Minibinder variants against a nuclear transport factor 2 family protein

The target is a nuclear transport factor 2 family protein from Alphaproteobacteria, possibly one domain of a longer chain.

Target sequence: MKKLLTLFLWLVLSAQALPARQVPSEQQAAILAPVNAIFAALETGDATALLRHVYPDGWVTAPGRGADGAVRKQSWAQFAARMKPETAFEERIFDPVVHVDQDVAVVWARFTVVAGGKLVNCGYDHFDLVREQKAWKVMNLTFSSNMKACEAP

Starting design, a helical minibinder of 85 residues: MSDFDKLVKELMKFKKKIVKEKGKEAGDAIKAALTMVQYRADDKEEFISAFRELKDDDEFDNSMGPEHAKDVAEFFEYVADKLEE

The site on the target includes helical Arg82, the loop from Lys84 to Phe89, and strand residues such as Arg72, Ala115, Lys118 and Val120. Binder helix 1 lies along the loop, while helix 2 reaches across both loop and strands. All structures and binding effects here are computed, not measured. Each variant is built on the running best, initially the starting design.

1. L11Y/Y39N changes helix 1 Leu11, which grazes target Glu86 and Thr87, and helix 2 Tyr39, which rests on target Phe79 and hydrogen-bonds through its backbone to Arg72. This binder is predicted to outbind the starting design and becomes the running best. Tyr11 grazes Glu86, and Asn39 keeps the backbone bond but leaves Phe79. Binder Val8 gains contact with target Thr87, though the contacts offer no clear explanation.

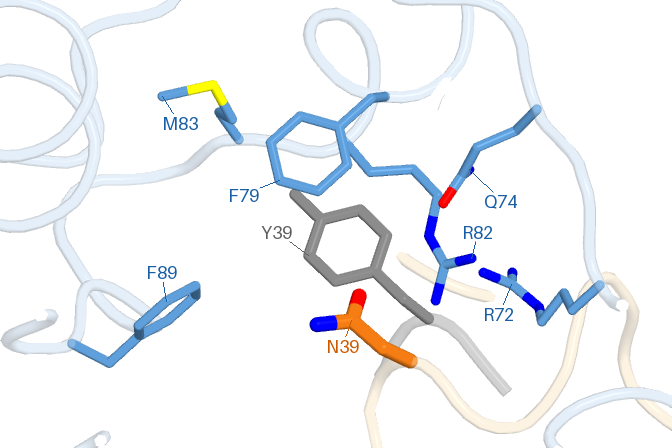
Y39N near target Arg72, Phe79 and Phe89, with the old side chain gray, the new one orange and target residues blue. Here and below, any dashes link polar atoms that lie close in one sampled model; the discussion ignores those that don't recur across predictions.

2. K31H replaces a helix 2 lysine that hydrogen-bonds to the backbone of target Ala88. The replacement is predicted to be about binding-neutral and is not kept. His31 retains that bond, adds another to the backbone of target Gly116 and lies against Ala115, so added contacts need not bring a benefit.

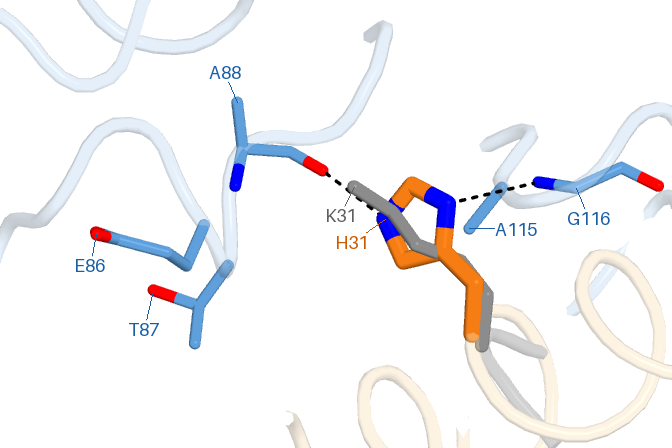
K31H beside target Ala88, Ala115 and Gly116.

3. V8E/D42E alters helix 1 Val8, which sits against target Lys84, Glu86 and Thr87, and loop residue Asp42, salt-bridged to target Arg72 and Arg82. Against the running best, its computed binding is judged far worse. Glu8 lies near the like-charged Glu86, and Glu42 bridges only Arg72. Repulsion, the lost bridge or both may be responsible.

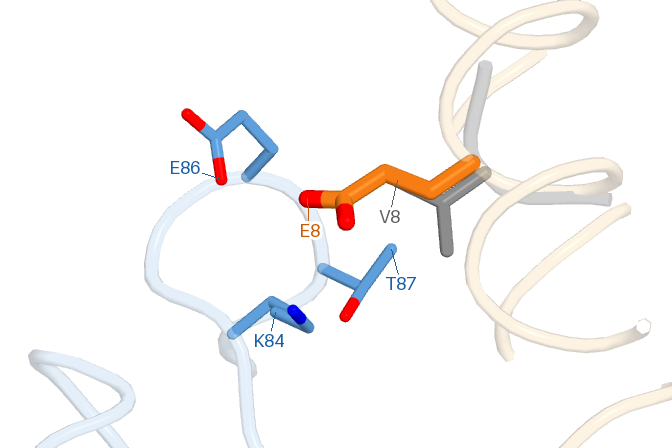
V8E with target Lys84, Glu86 and Thr87.

4. D5L replaces the helix 1 aspartate that forms a salt bridge with target Lys84. In the prediction, the binder with D5L greatly underperforms the running best. Leu5 touches Lys84 but cannot pair with its charge, and binder Phe4 and Val8 lose contact with that lysine. The bridge probably helps hold this patch together.

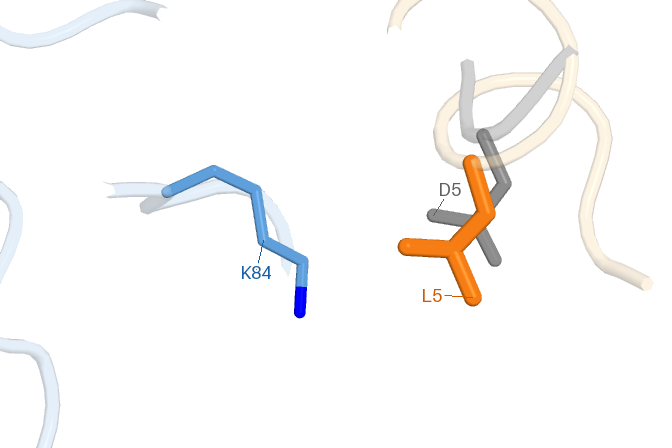
D5L next to target Lys84.

5. D5R/L34I changes the same bridging Asp5, along with helix 2 Leu34, which brushes target Thr87. The pair is a predicted loss for binding. Ile34 settles against Thr87, but Arg5 hardly meets target Lys84. Losing the charge pair likely outweighs the added packing.

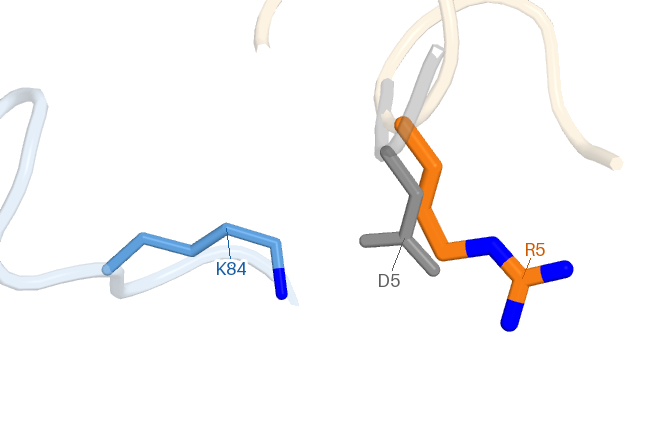
D5R next to target Lys84.

6. E59K reverses the charge of a helix 4 glutamate salt-bridged to target Lys148. Its modelled binding is judged roughly equivalent, and the running best stands. Lys59 has no lasting target contact, suggesting that this bridge matters much less than the one to target Lys84.

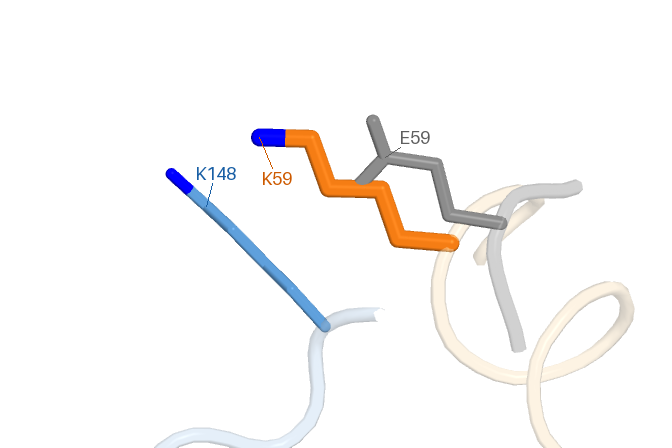
E59K with target Lys148.

7. V8E/R40F replaces binder Val8, seated on the target loop, and helix 2 Arg40, which touches target Met147 and lies near the like-charged Arg65. This binder is predicted to underperform the running best by a wide margin. Phe40 contacts Arg65 and Met147, while Glu8 bridges to target Lys84 but again sits close to Glu86. Both V8E variants fare badly, which points to that repulsion, although neither isolates it.

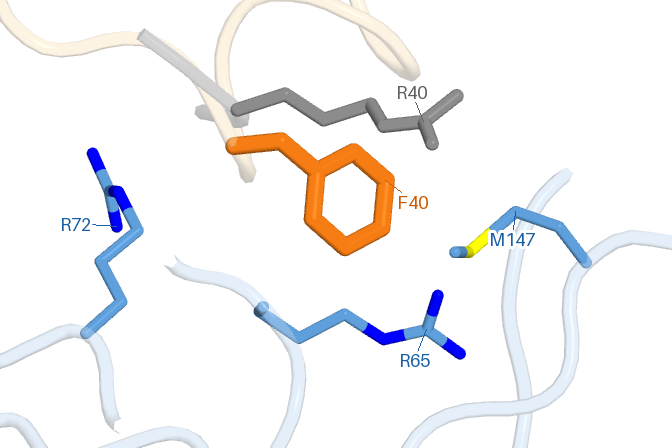
R40F among target Arg65, Arg72 and Met147.

8. D5L/Y11F removes the binder carboxylate paired with target Lys84 and the hydroxyl of binder Tyr11, a residue that skims target Glu86. This is a large predicted loss for binding. The variant cannot be placed reliably on the target, so its contacts are unknown. D5L was very costly alone and may suffice to explain the result.

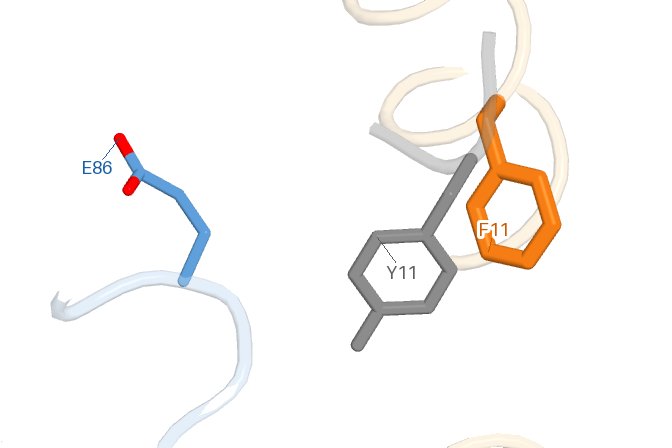
Y11F near target Glu86, with the variant laid onto the earlier design's pose.

9. M36K replaces a helix 2 methionine lying against target Val120 and Met147. Compared with the running best, its computed binding is judged far worse. No dependable arrangement of the complex emerges. A plausible cause is the cost of putting a charge against two nonpolar side chains.

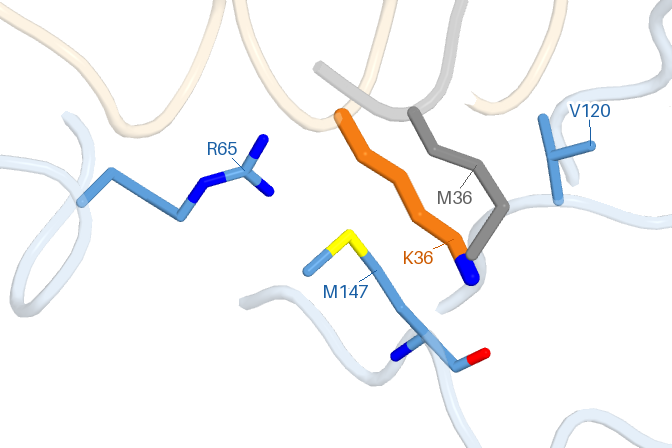
M36K near target Val120 and Met147, with the variant laid onto the earlier design's pose.

10. F4M exchanges the helix 1 phenylalanine that leans on target Arg82 and Lys84. The binder with F4M is expected to underperform the running best. Met4 keeps only Lys84, and binder Val8 loses target Thr87. The broad ring probably spans the two long side chains better than a flexible methionine does.

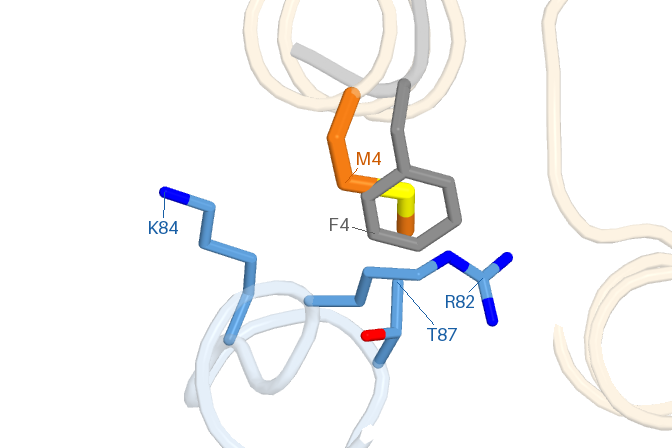
F4M with target Arg82, Lys84 and Thr87.

11. A32L/A41S changes helix 2 Ala32, which touches target Lys118, and loop residue Ala41, whose backbone hydrogen-bonds to target Arg72 and Arg82. The pair is a modelled loss for binding. Leu32 also reaches target Val120, but binder Met64 loses Lys118, and Ser41 bonds only to Arg82. Crowding near Lys118 or the missing bond could contribute.

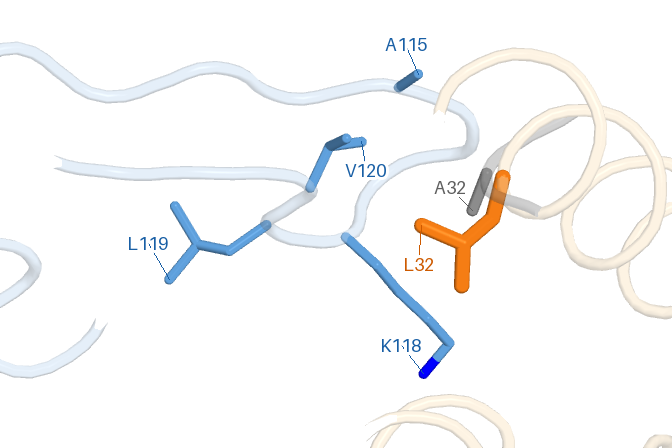
A32L beside target Ala115, Lys118 and Val120.

12. N39F/F47Y alters binder Asn39, whose backbone bonds to target Arg72, and helix 3 Phe47, in light contact with target Arg82. Predicted binding is judged about equivalent, so the running best is unchanged. Phe39 meets target Phe89 and Val113, and Tyr47 hydrogen-bonds to Arg82. Binder Gln38 loses its backbone bond to Arg82, perhaps offsetting these additions.

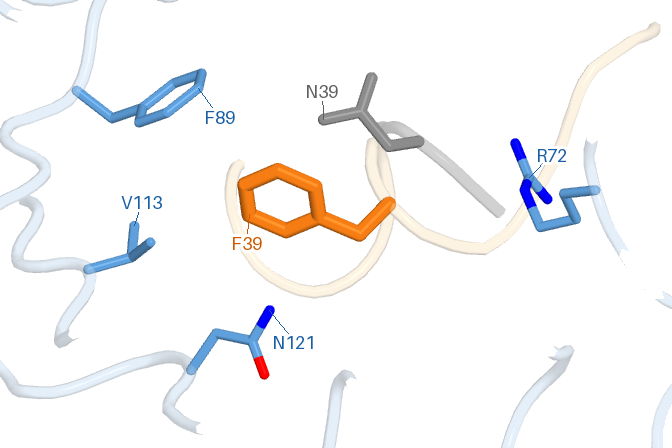
N39F among target Arg72, Phe89, Val113 and Asn121.

13. K31R/D42N replaces binder Lys31, bonded to the backbone of target Ala88, and binder Asp42, which bridges target Arg72 and Arg82. This binder is predicted to fall far short of the running best. Arg31 keeps the Ala88 bond, while neutral Asn42 hydrogen-bonds to Arg72 and forms neither salt bridge. The missing negative charge seems the likelier cause.

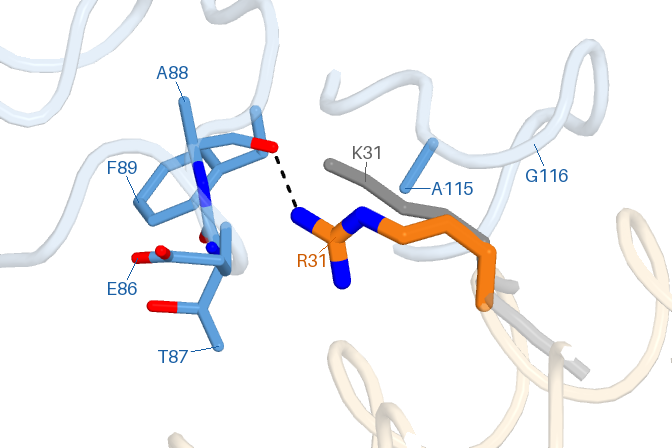
K31R with target Ala88, Ala115 and Gly116.

14. M36Y puts an aromatic ring where binder Met36 touches target Val120 and Met147. It is a predicted gain for binding and enters the running best. Tyr36 keeps Val120 but not Met147. Nearby, binder Asn39 now hydrogen-bonds to target Asn121, and binder Arg40 to the Val120 backbone. The ring may seat helix 2 more favorably along this strand.

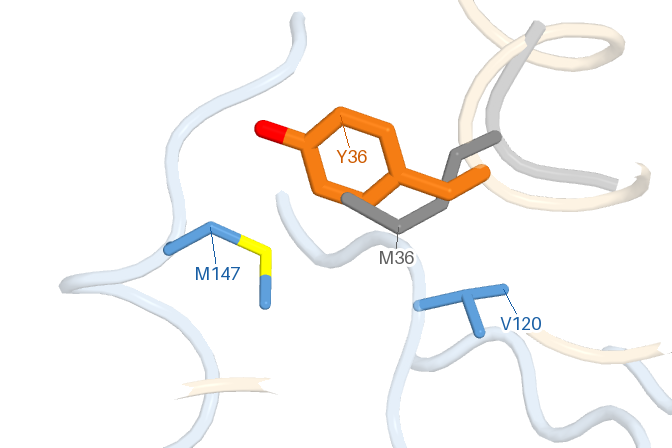
M36Y with target Val120 and Met147.

15. Q38V/M64E changes helix 2 Gln38, hydrogen-bonded to the backbone of target Thr87, and helix 4 Met64, which covers target Lys118 and Val120. Against the running best, its computed binding is judged far worse. Val38 makes only a backbone bond to target Arg82, Glu64 touches Lys118 without a salt bridge, and binder Asn39 loses target Asn121. Reduced cover of Val120 and valine's poor fit to helices are both possible causes.

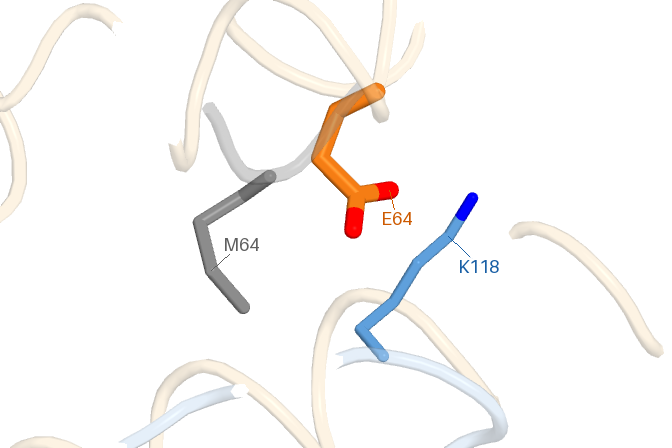
M64E near target Lys118, with the old binder laid onto the new pose.

16. D28H/A32V alters two helix 2 residues, Asp28 against target Gly116 and Ala32 against target Lys118. The binder with both is predicted to underperform the running best severely. His28 makes no persistent contact, Val32 touches Gly116 and Lys118, and binder Met64 loses target Val120. Extra bulk at position 32 may again disturb the fit, though the effect of D28H cannot be separated.

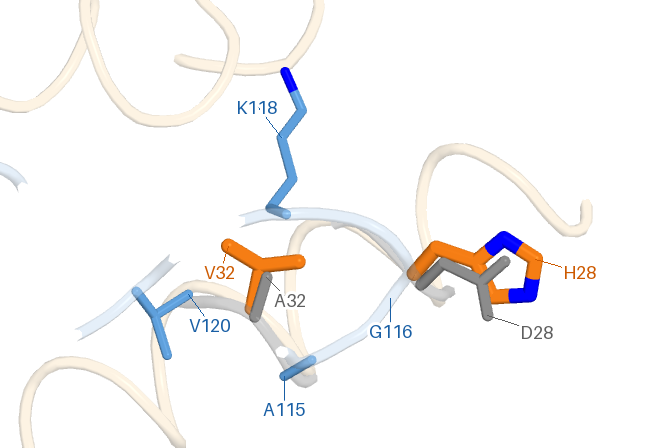
D28H/A32V with target Ala115, Gly116, Lys118 and Val120.

17. Q38L/F47W replaces binder Gln38, bonded to the backbone of target Thr87, and binder Phe47, at the edge of target Arg82. The pair is a computed gain for binding and is carried forward. Leu38 trades the hydrogen bond for packing against Thr87, Trp47 still only grazes Arg82, and binder Arg40 gains a bond to the backbone of target Asn146. Leucine may suit both the helix and the threonine methyl group, but neither replacement is tested alone.

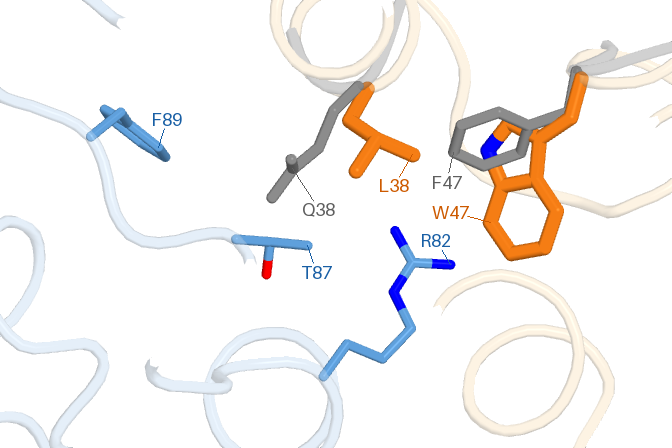
Q38L/F47W with target Arg82, Thr87 and Phe89.

18. Y11N/A32L shrinks binder Tyr11, now resting on target Glu86, and enlarges binder Ala32 beside target Lys118. Its predicted binding is judged far worse than that of the running best. The binder's placement is too uncertain to assign contacts. The result fits a need for a small residue at position 32, though losing the tyrosine ring may also matter.

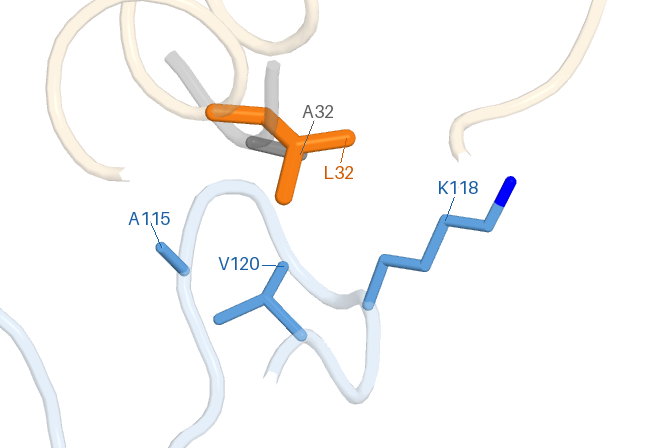
A32L near target Ala115, Lys118 and Val120, with the variant laid onto the earlier design's pose.

The best design overall is variant 17, carrying L11Y/M36Y/Q38L/Y39N/F47W. Its predicted binding is far better than that of the starting design, and its interface is modelled with confidence.

Final sequence: MSDFDKLVKEYMKFKKKIVKEKGKEAGDAIKAALTYVLNRADDKEEWISAFRELKDDDEFDNSMGPEHAKDVAEFFEYVADKLEE

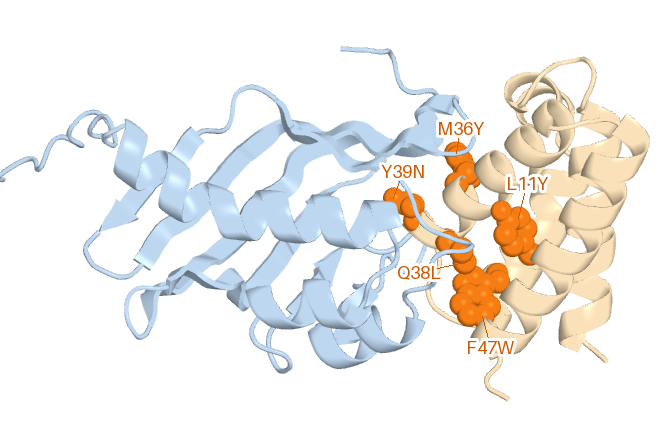
The whole final complex, with the target pale blue, the binder pale orange and side chains that differ from the start as orange spheres.

For this target, the predictions favor a binder with acidic anchors around a largely nonpolar contact surface. On helix 1, they favor aspartate at position 5 to pair with target Lys84, phenylalanine at 4 across target Arg82 and Lys84, and probably a compact nonpolar residue at 8. Aspartate at loop position 42, facing target Arg72 and Arg82, appears to be the other anchor, although it is only changed alongside other residues.

On helix 2, the clearest preference is tyrosine at 36 against target Val120, next to binder Thr35, which lies on target Phe89, Ala115 and Val120. The best design also has alanine at 32, leucine at 38 against target Thr87, and Asn39 and Arg40 hydrogen-bonding around target Asn121. Support for binder Tyr11, Leu38, Asn39 and Trp47 comes only from paired replacements, while positions 31 and 59 tolerate the single changes tried. The predictions argue against removing either acidic anchor, placing an acid at 8 beside target Glu86, putting lysine at 36 and, on paired evidence, enlarging position 32 or combining valine at 38 with glutamate at 64.